Mutations in a minibinder against a Calditrichota Hpt domain-containing protein

Target sequence: MGEVLNREELMARVDNDLELLGELIELYREDAPELLEQVRKAIEEHHGPNLKHYAHTLKGAVGNFCAQRAYELAYKLEKAGAENDFSTAAQDYQALVEELQRVEQALDGLASECAAGSSV

Starting binder sequence: QSEESKNRLLAFLAQLMYDAIMFRKRIEELAEEEDEDAEYLFEAYEEYYDSAEYLIDRLSERFSEEDLERLLEMLEEKLAKQ

Here is the predicted structure of the unmutated complex.
């Protein structure tokens, strides 16, 4: 089973800068709940353009953390919106919700490391 | 502290933009050759581009015009070294 976040790649991207990582986490947490709710609404309404738009934004947000599965699920929903094909959207949304819960747990661990590193 | 954090975000963003540009250039070369690696590079390009786009949109309200000029300078410096 792959990691929820590719931590090696993430740390390489941020050059082991824990303050930068903390900033990225804070930005993500400000945005993610609303983005996910907008994805849910777009699926409920069968609104292809909104599903494409909000899934695309969420895809970028999780991409910053090298969260491969969350990224792939958001991408799948983005394509569903672009193609106006909702046949698996409810399932993919539920899988995304579950994966984002795992991402939040991983971010909690990273946030603790960022706080400890900053106190030096 | 806030200024140092901002500089780190700008450098990170410049690196993402640079990497996305390099992936796109390599994709164009591989597409001419019908190389199987083009799909992998396209996925990497999209991921880096999406990440940069998100950060630009999210952080634009925090960046001054001077900060944006600095971002472009960082990116241009990286591109010039190619």
């Amino acid at each position: 089973m792959g990691e929820v976040l590719n931590r090696e790649e993430l740390m390489a991207r941020v050059d082991n800068d824990l303050e930068l990582l903390g900033e990225l986490i804070e930005l993500y947490r400000e945005d993610a709940p609303e983005l996910l709710e907008q994805v849910r609404k777009a699926i409920e309404e069968h609104h292809g353009p909104n599903l494409k738009h909000y899934a695309h934004t969420l895809k970028g947000a999780v991409g910053n953390f090298c969260a491969q599965r969350a990224y792939e699920l958001a991408y799948k929903l983005e394509k569903a919106g672009a193609e106006n094909d909702f046949s698996t959207a409810a399932q993919d949304y539920q899988a995304l919700v579950e994966e984002l819960q795992r991402v939040e747990q991983a971010l909690d661990g990273l946030a603790s490391e960022c706080a400890a590193g900053s106190s030096v | 502290q806030s200024e140092e954090s901002k500089n780190r975000l700008l450098a990170f963003l410049a690196q993402l933009m640079y990497d996305a540009i390099m992936f796109r250039k390599r994709i164009e070369e591989l597409a001419e050759e019908e190389d199987e690696d083009a799909e992998y590079l396209f996925e990497a390009y999209e991921e880096y581009y999406d990440s940069a786009e998100y950060l630009i949109d999210r952080l634009s309200e925090r960046f001054s015009e001077e900060d944006l000029e600095r971002l472009l300078e960082m990116l241009e410096e990286k591109l010039a070294k190619q």

The target is an Hpt domain-containing protein from a Calditrichota bacterium, possibly just one domain of it. The 82-residue binder meets it with two helices. Helix 1 lies against target R13, V14, L20 and L24 and the nearby acids D17, E19 and E23. Helix 2 runs from target Y71, past the stretch from H56 to N64, to L27, E30 and D31.

All structures and binding outcomes here come from computation, not measurement. Mutations are always in the binder, and each mutant is built on and compared with the current lead, the best design so far.

The first mutant combines R8A, F12M and Y54T. Binder R8 forms salt bridges with target D17 and E19, F12 rests on target R13, V14, L20 and L24, and Y54 hydrogen-bonds to target D31 while covering T57, G60 and A61. When these mutations enter the starting design, predicted binding is greatly weakened. The mutant cannot be placed reliably on the target, so its contacts are unknown. Losing a positive charge and both rings probably removes too much of the interface.

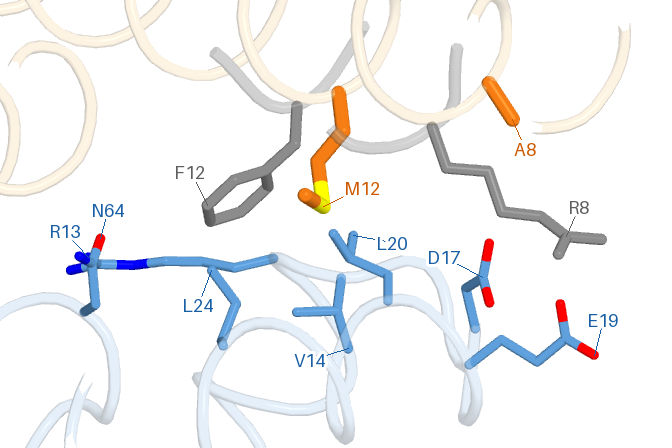
F12M and R8A, overlaid on the earlier design's pose, with old side chains gray, new ones orange, and target residues including R13, D17, E19 and L20 blue. In every panel, a dashed line is a polar contact in that particular model; the text counts only contacts that most of the models share.

R8D, L16H and Y54H change the same arginine and tyrosine, plus a leucine that only grazes target R13 and N64. This set is expected to weaken the complex severely, and the starting design remains the current lead. Again no dependable pose emerges. An aspartate facing target D17 and E19 would plausibly be repelled, and histidine may not reach target D31.

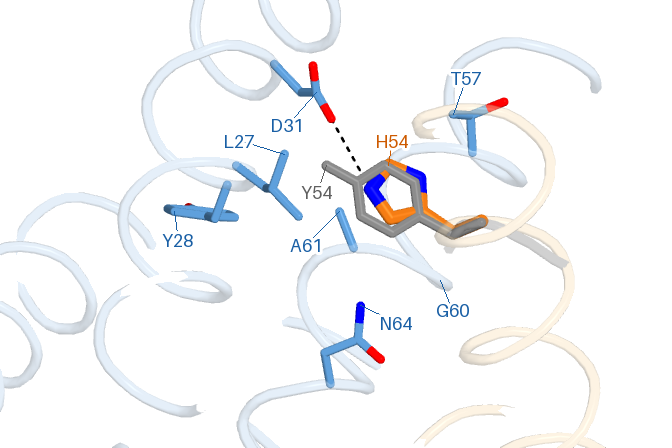
Y54H beside target D31, T57, G60 and A61.

E47M replaces a helix 2 glutamate that forms a salt bridge with target R13 and meets target Y71 through packing and a backbone hydrogen bond. The prediction: a better binder, and the mutation is carried forward. M47 lies against target G63, Q68 and Y71. A flexible nonpolar side chain seems to suit the exposed glycine surface and tyrosine ring well enough to outweigh the lost charge pair.

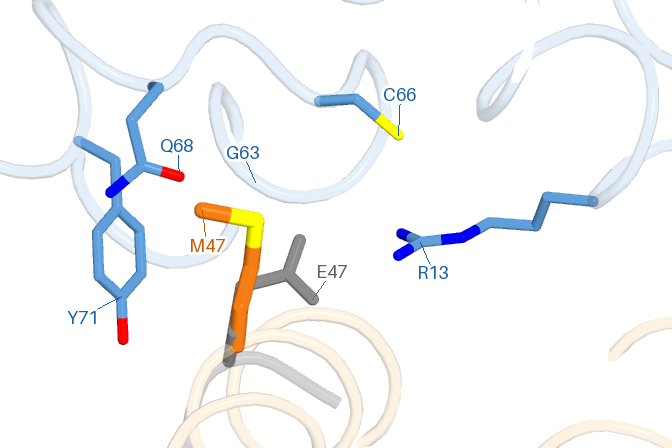
E47M with target R13, G63, Q68 and Y71.

D50Q alters a helix 2 aspartate that touches target K59 and Y71, making a salt bridge to the first and a hydrogen bond to the second. When it is introduced into the current lead, modelled binding is weakened. Q50 still touches target K59 and finds a hydrogen bond to H56, but loses the salt bridge and Y71. The new neutral bond apparently does not repay those losses.

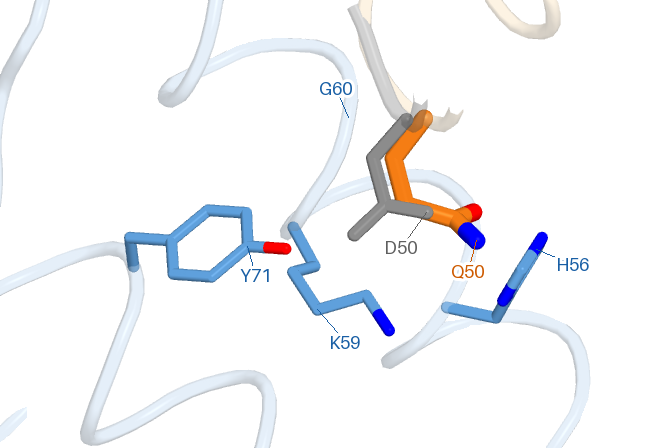
D50Q with target H56, K59 and Y71.

D50P replaces the same partner of target K59 and Y71 with proline. It is expected to weaken the complex, so D50 stays. P50 merely rests against target K59, and binder M47 leaves target G63, although binder S51 gains a backbone hydrogen bond to target N64. Proline may strain the helix, but the simpler explanation is the loss it shares with glutamine: the charge pair and the hold on target Y71.

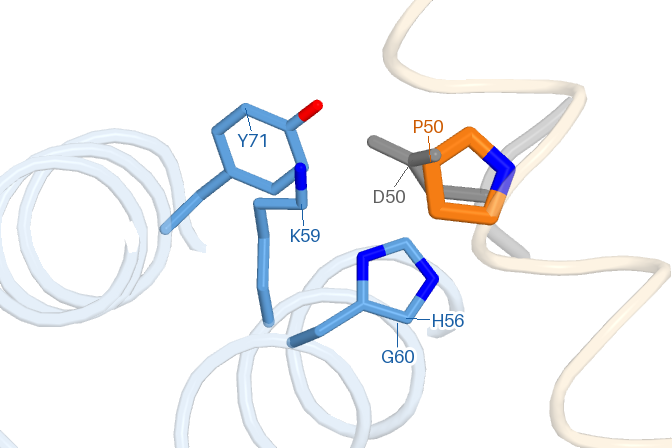
D50P with target H56, K59 and Y71.

Y54R exchanges the tyrosine that hydrogen-bonds to target D31 and covers T57, G60 and A61. The computed result: a worse binder. R54 covers the same residues and forms a salt bridge with target D31, so the contacts alone do not explain the drop. A rigid ring may fit the shallow glycine and alanine surface better than a flexible, charged chain.

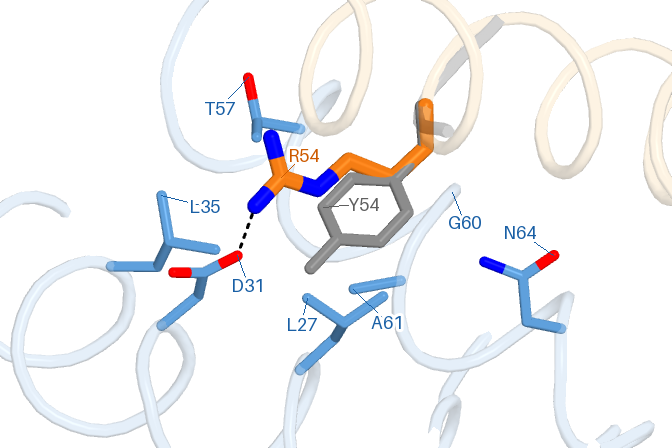
Y54R among target D31, T57, G60 and A61.

R8K, E53A and E61Q come together. In the current lead, R8 pairs with target E19 and touches L20, binder E53 hydrogen-bonds to target H56, and binder E61 has no lasting target contact. With these mutations, predicted binding is weakened. K8 forms a salt bridge with target D17 and touches E19, A53 and Q61 make no stable contact, and binder L55 leaves target L24. Losing the bond to target H56 is a plausible cause, though it is not isolated.

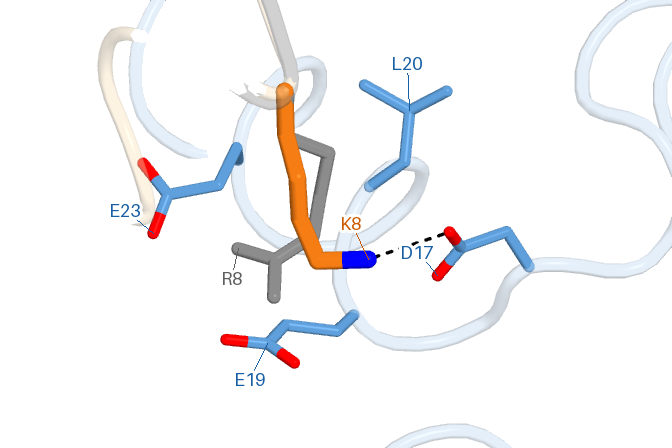
R8K near target D17, E19, L20 and E23.

R8E, L59A and R62Y replace the arginine paired with target E19, a leucine resting on target L27, and an arginine paired with target E30. The combination is expected to weaken the complex greatly. E8 sits close to the like charges of target E19 and E23, A59 and Y62 hold nothing, and binder L55 loses target L24. Repulsion and reduced hydrophobic contact probably add up.

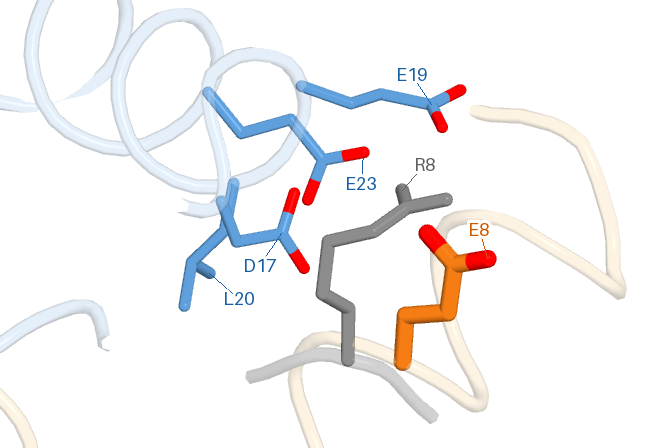
R8E near target D17, E19, L20 and E23.

S5M and Y48L change a helix 1 serine that hydrogen-bonds to target E23 and a helix 2 tyrosine lying against target R13. The prediction: a better binder, and both join the current lead. M5 stretches across target E19, L20 and E23, while L48 hardly reaches target R13. Binder L9 now touches target L20 as binder R8 leaves it, and binder R62 gains a salt bridge to target E23. Better burial of target L20 may be the reason, but neither mutation is tested alone.

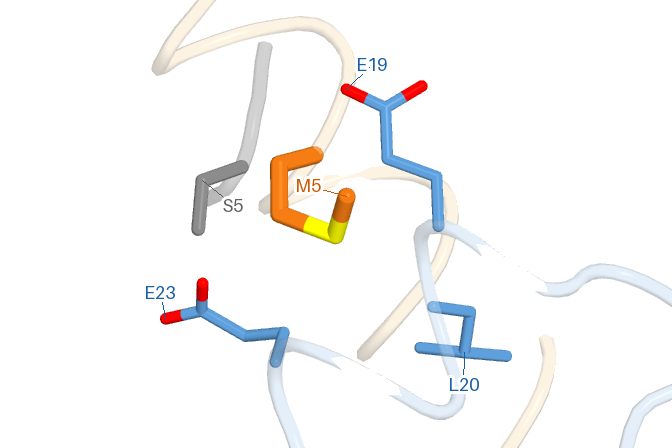
S5M with target E19, L20 and E23.

F12H and S51Q alter the ring on target R13, V14, L20 and L24, and a serine that hydrogen-bonds to the backbone of target G63 and N64. When both are introduced, computed binding is essentially unchanged, and they are not kept. H12 retains target R13 and L20 and bonds to the R13 backbone. Q51 touches target R13, G63 and N64, bonding to R13 and the G63 backbone. Binder M47 trades target Q68 for C66, and binder D50 loses its packing against target K59. New polar contacts may roughly offset the lost nonpolar ones.

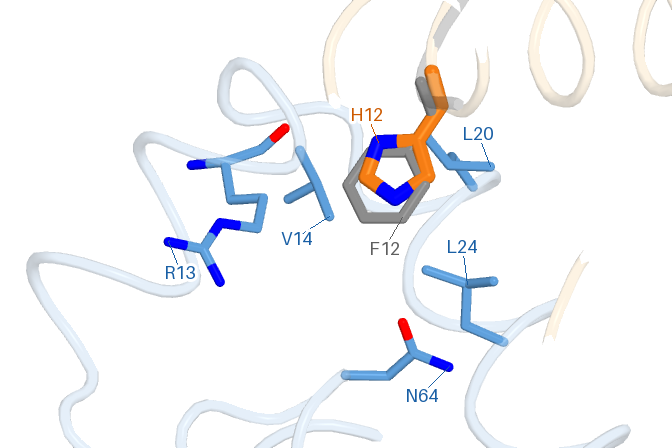
F12H among target R13, V14, L20 and L24.

R8K, L30K and E46Y change the arginine now paired with target D17 and E19, a leucine with no regular target contact, and a glutamate that skims target Y71 and Y75. They are expected to strengthen the complex, and all are carried forward. K8 keeps both salt bridges and also lies against target D17, Y46 makes a backbone hydrogen bond to target Y71, and K30 stays out of contact. Since R8K also appears in an earlier mutant with weaker predicted binding, its companions or the changed background probably matter.

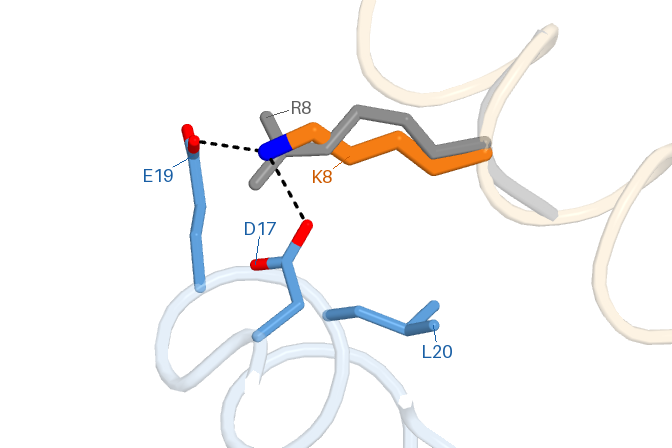
R8K with target D17, E19 and L20.

Y54N and L55H replace neighbours in helix 2, the tyrosine bonded to target D31 and a leucine touching target L24 and N64. The modelled result: a much worse binder. Both new residues hydrogen-bond to target N64, and N54 also bonds to the target T57 backbone, but they give up target D31 and L24. Among other shifts, binder F12 loses target V14. Extra hydrogen bonds seem a poor exchange for nonpolar coverage here, perhaps because polar groups must shed water to form them.

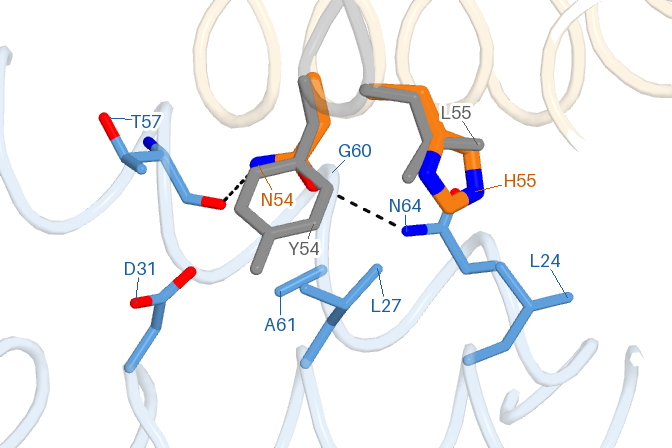
Y54N and L55H with target L24, D31, T57 and N64.

L9Q, L55Y and R62K change a leucine on target L20 and E23, the leucine on target L24 and N64, and the arginine paired with target E23. When they enter the current lead, predicted binding falls sharply. Q9 only brushes its former partners and K62 loses the salt bridge. Y55 keeps its contacts and adds target L27, which binder R58 also reaches. The losses around target L20 and E23 may dominate, or the larger tyrosine may crowd the interface.

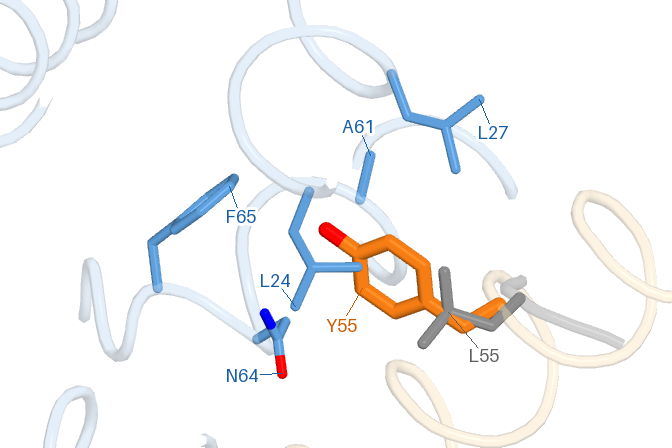
L55Y among target L24, L27 and N64.

L9V, E53G and E73R affect the leucine on target L20 and E23, the glutamate bonded to target H56, and a helix 3 residue with no stable target contact. The set is expected to weaken the complex greatly. V9 scarcely reaches target L20, and neither G53 nor R73 engages the target, though binder R58 gains target L27. Valine and glycine both shorten reach and favor helices less than the residues they replace, and either effect could contribute.

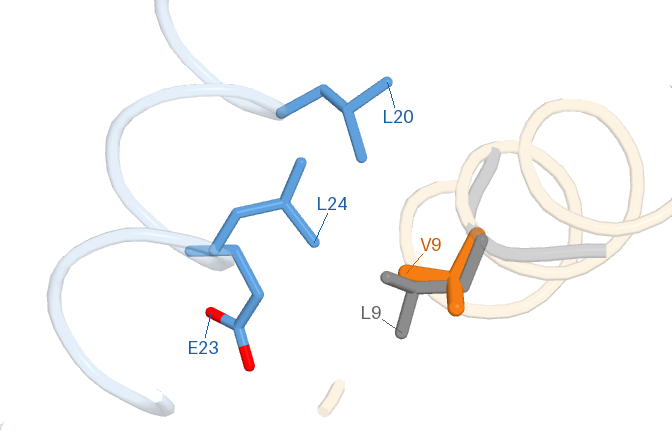
L9V with target L20, E23 and L24.

L9Y, F12I and R62S replace the leucine and phenylalanine that share target L20, along with the arginine paired with target E23. The prediction: a far worse binder. Y9 moves to target L24 and L27, I12 touches only target R13, and S62 has no partner. Binder R58 takes over target L27 from binder L59. Poorer coverage of target L20 and the missing salt bridge are likely contributors.

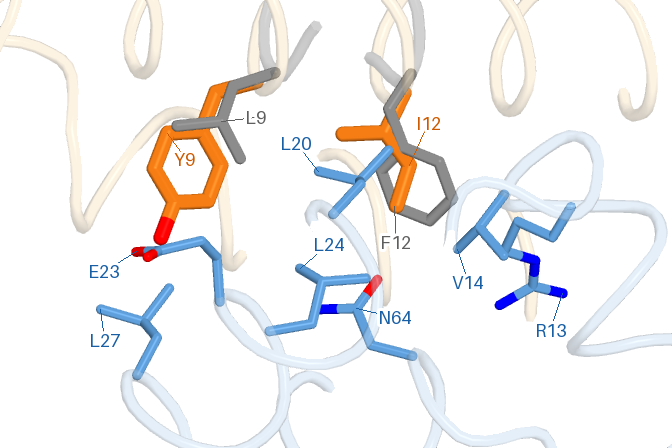
F12I and L9Y with target R13, L20, L24 and L27.

I27S, Y49K and S51G change two residues without persistent target contacts and the serine bonded to the backbone of target G63 and N64. When they are introduced, predicted binding improves, and this mutant becomes the current lead. S27 and K49 remain out of contact, G51 makes a backbone hydrogen bond to target N64, and binder Y54 now also presses against target D31. Glycine may let helix 2 settle closer, although indirect effects of the other mutations cannot be excluded.

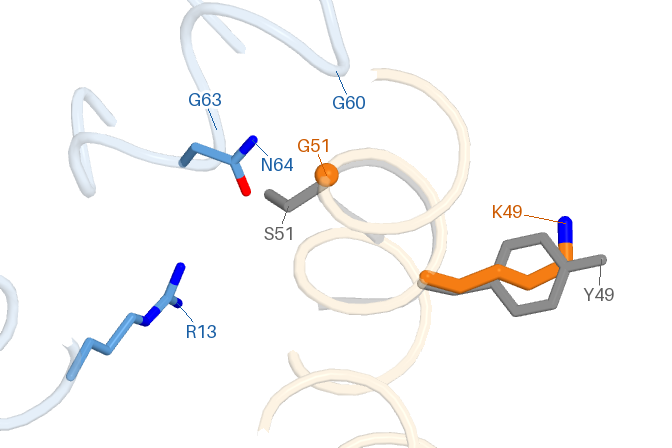
S51G and Y49K near target R13, G60, G63 and N64.

F12I, L16Y and Y54W alter the ring on target R13, V14, L20 and L24, the leucine grazing target R13 and N64, and the tyrosine bonded to target D31. They are expected to weaken the complex severely. I12 keeps only target L20 and L24. Y16 touches target R13 and bonds to N64, while W54 bonds to target D31 and spreads onto L27, Y28 and N64. Binder E53 loses target H56, and binder L55 loses target N64. The bulkier rings may gain their contacts by unsettling their neighbours.

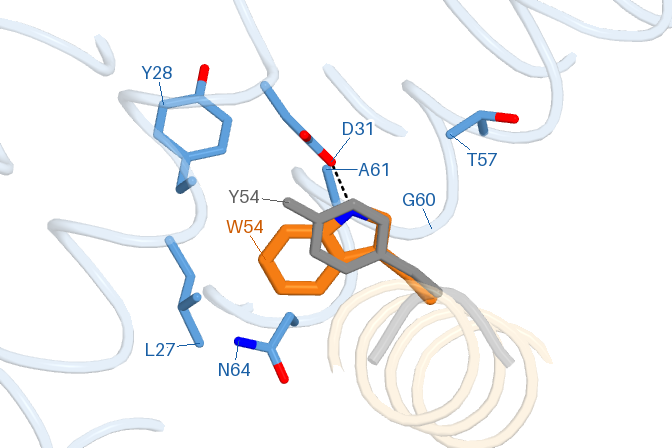
Y54W among target L27, Y28, D31, G60 and N64.

E4R reverses the charge of a helix 1 glutamate lying near the similarly charged target E19. The computed result: no appreciable change in binding, so E4 stays. R4 does form a salt bridge with target E19. Near the end of the helix, water probably screens both the old repulsion and the new attraction.

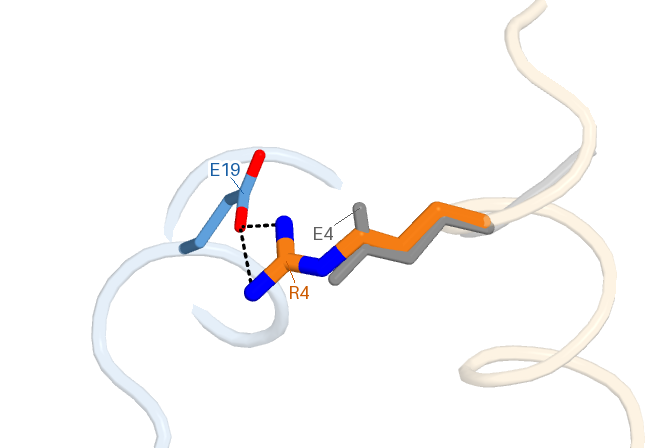
E4R beside target E19.

L71I changes a helix 3 leucine that has no sustained contact with the target. When it is introduced, predicted binding is essentially unchanged, and it is not kept. I71 is equally uninvolved, as might be expected of a conservative swap away from the interface.

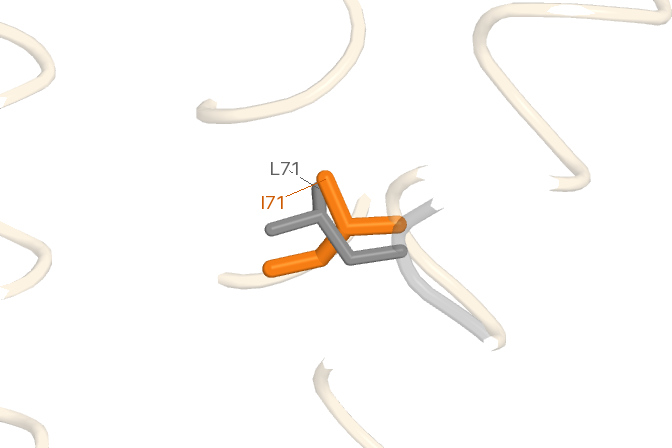
L71I, with no target residue close enough to be drawn.

The best design overall carries S5M, R8K, I27S, L30K, E46Y, E47M, Y48L, Y49K and S51G. It is predicted to bind far better than the starting design, and its interface is modelled with confidence. Of these mutations, only E47M is tested on its own.

Final binder sequence: QSEEMKNKLLAFLAQLMYDAIMFRKRSEEKAEEEDEDAEYLFEAYYMLKDGAEYLIDRLSERFSEEDLERLLEMLEEKLAKQ

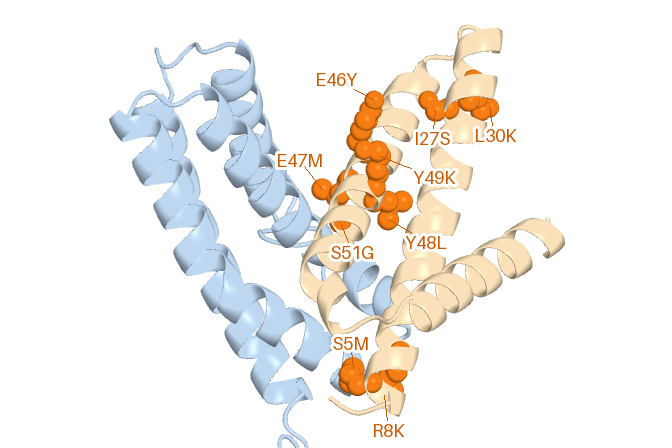
The whole final complex, with the target pale blue, the binder pale orange, and side chains that differ from the start as orange spheres.

On binder helix 1, the predictions favor nonpolar side chains around target L20, supplied by M5, L9 and F12, and a positive residue at position 8 facing target D17 and E19. Position 12 seems to prefer a ring, since histidine is tolerated alongside S51Q, whereas methionine and isoleucine appear only in combinations with much weaker predicted binding.

On helix 2, single mutations give the clearest guidance. The predictions favor methionine at 47 against target G63, Q68 and Y71, aspartate at 50 for target K59 and Y71, and tyrosine at 54 to cover target G60 and A61 while bonding to D31. Combined mutations suggest, less firmly, glycine at 51, glutamate at 53 for target H56, leucines at 55 and 59 for target L24 and L27, and arginine at 62 for target E23. Binder R58 pairs with target E30 and D31 but is never varied.

The predictions argue against an acid at binder position 8, against replacing binder D50 or Y54, and against making the interface leucines shorter or more polar. An added salt bridge, hydrogen bond or larger ring does not by itself improve predicted binding, so each should be weighed against the contacts it displaces.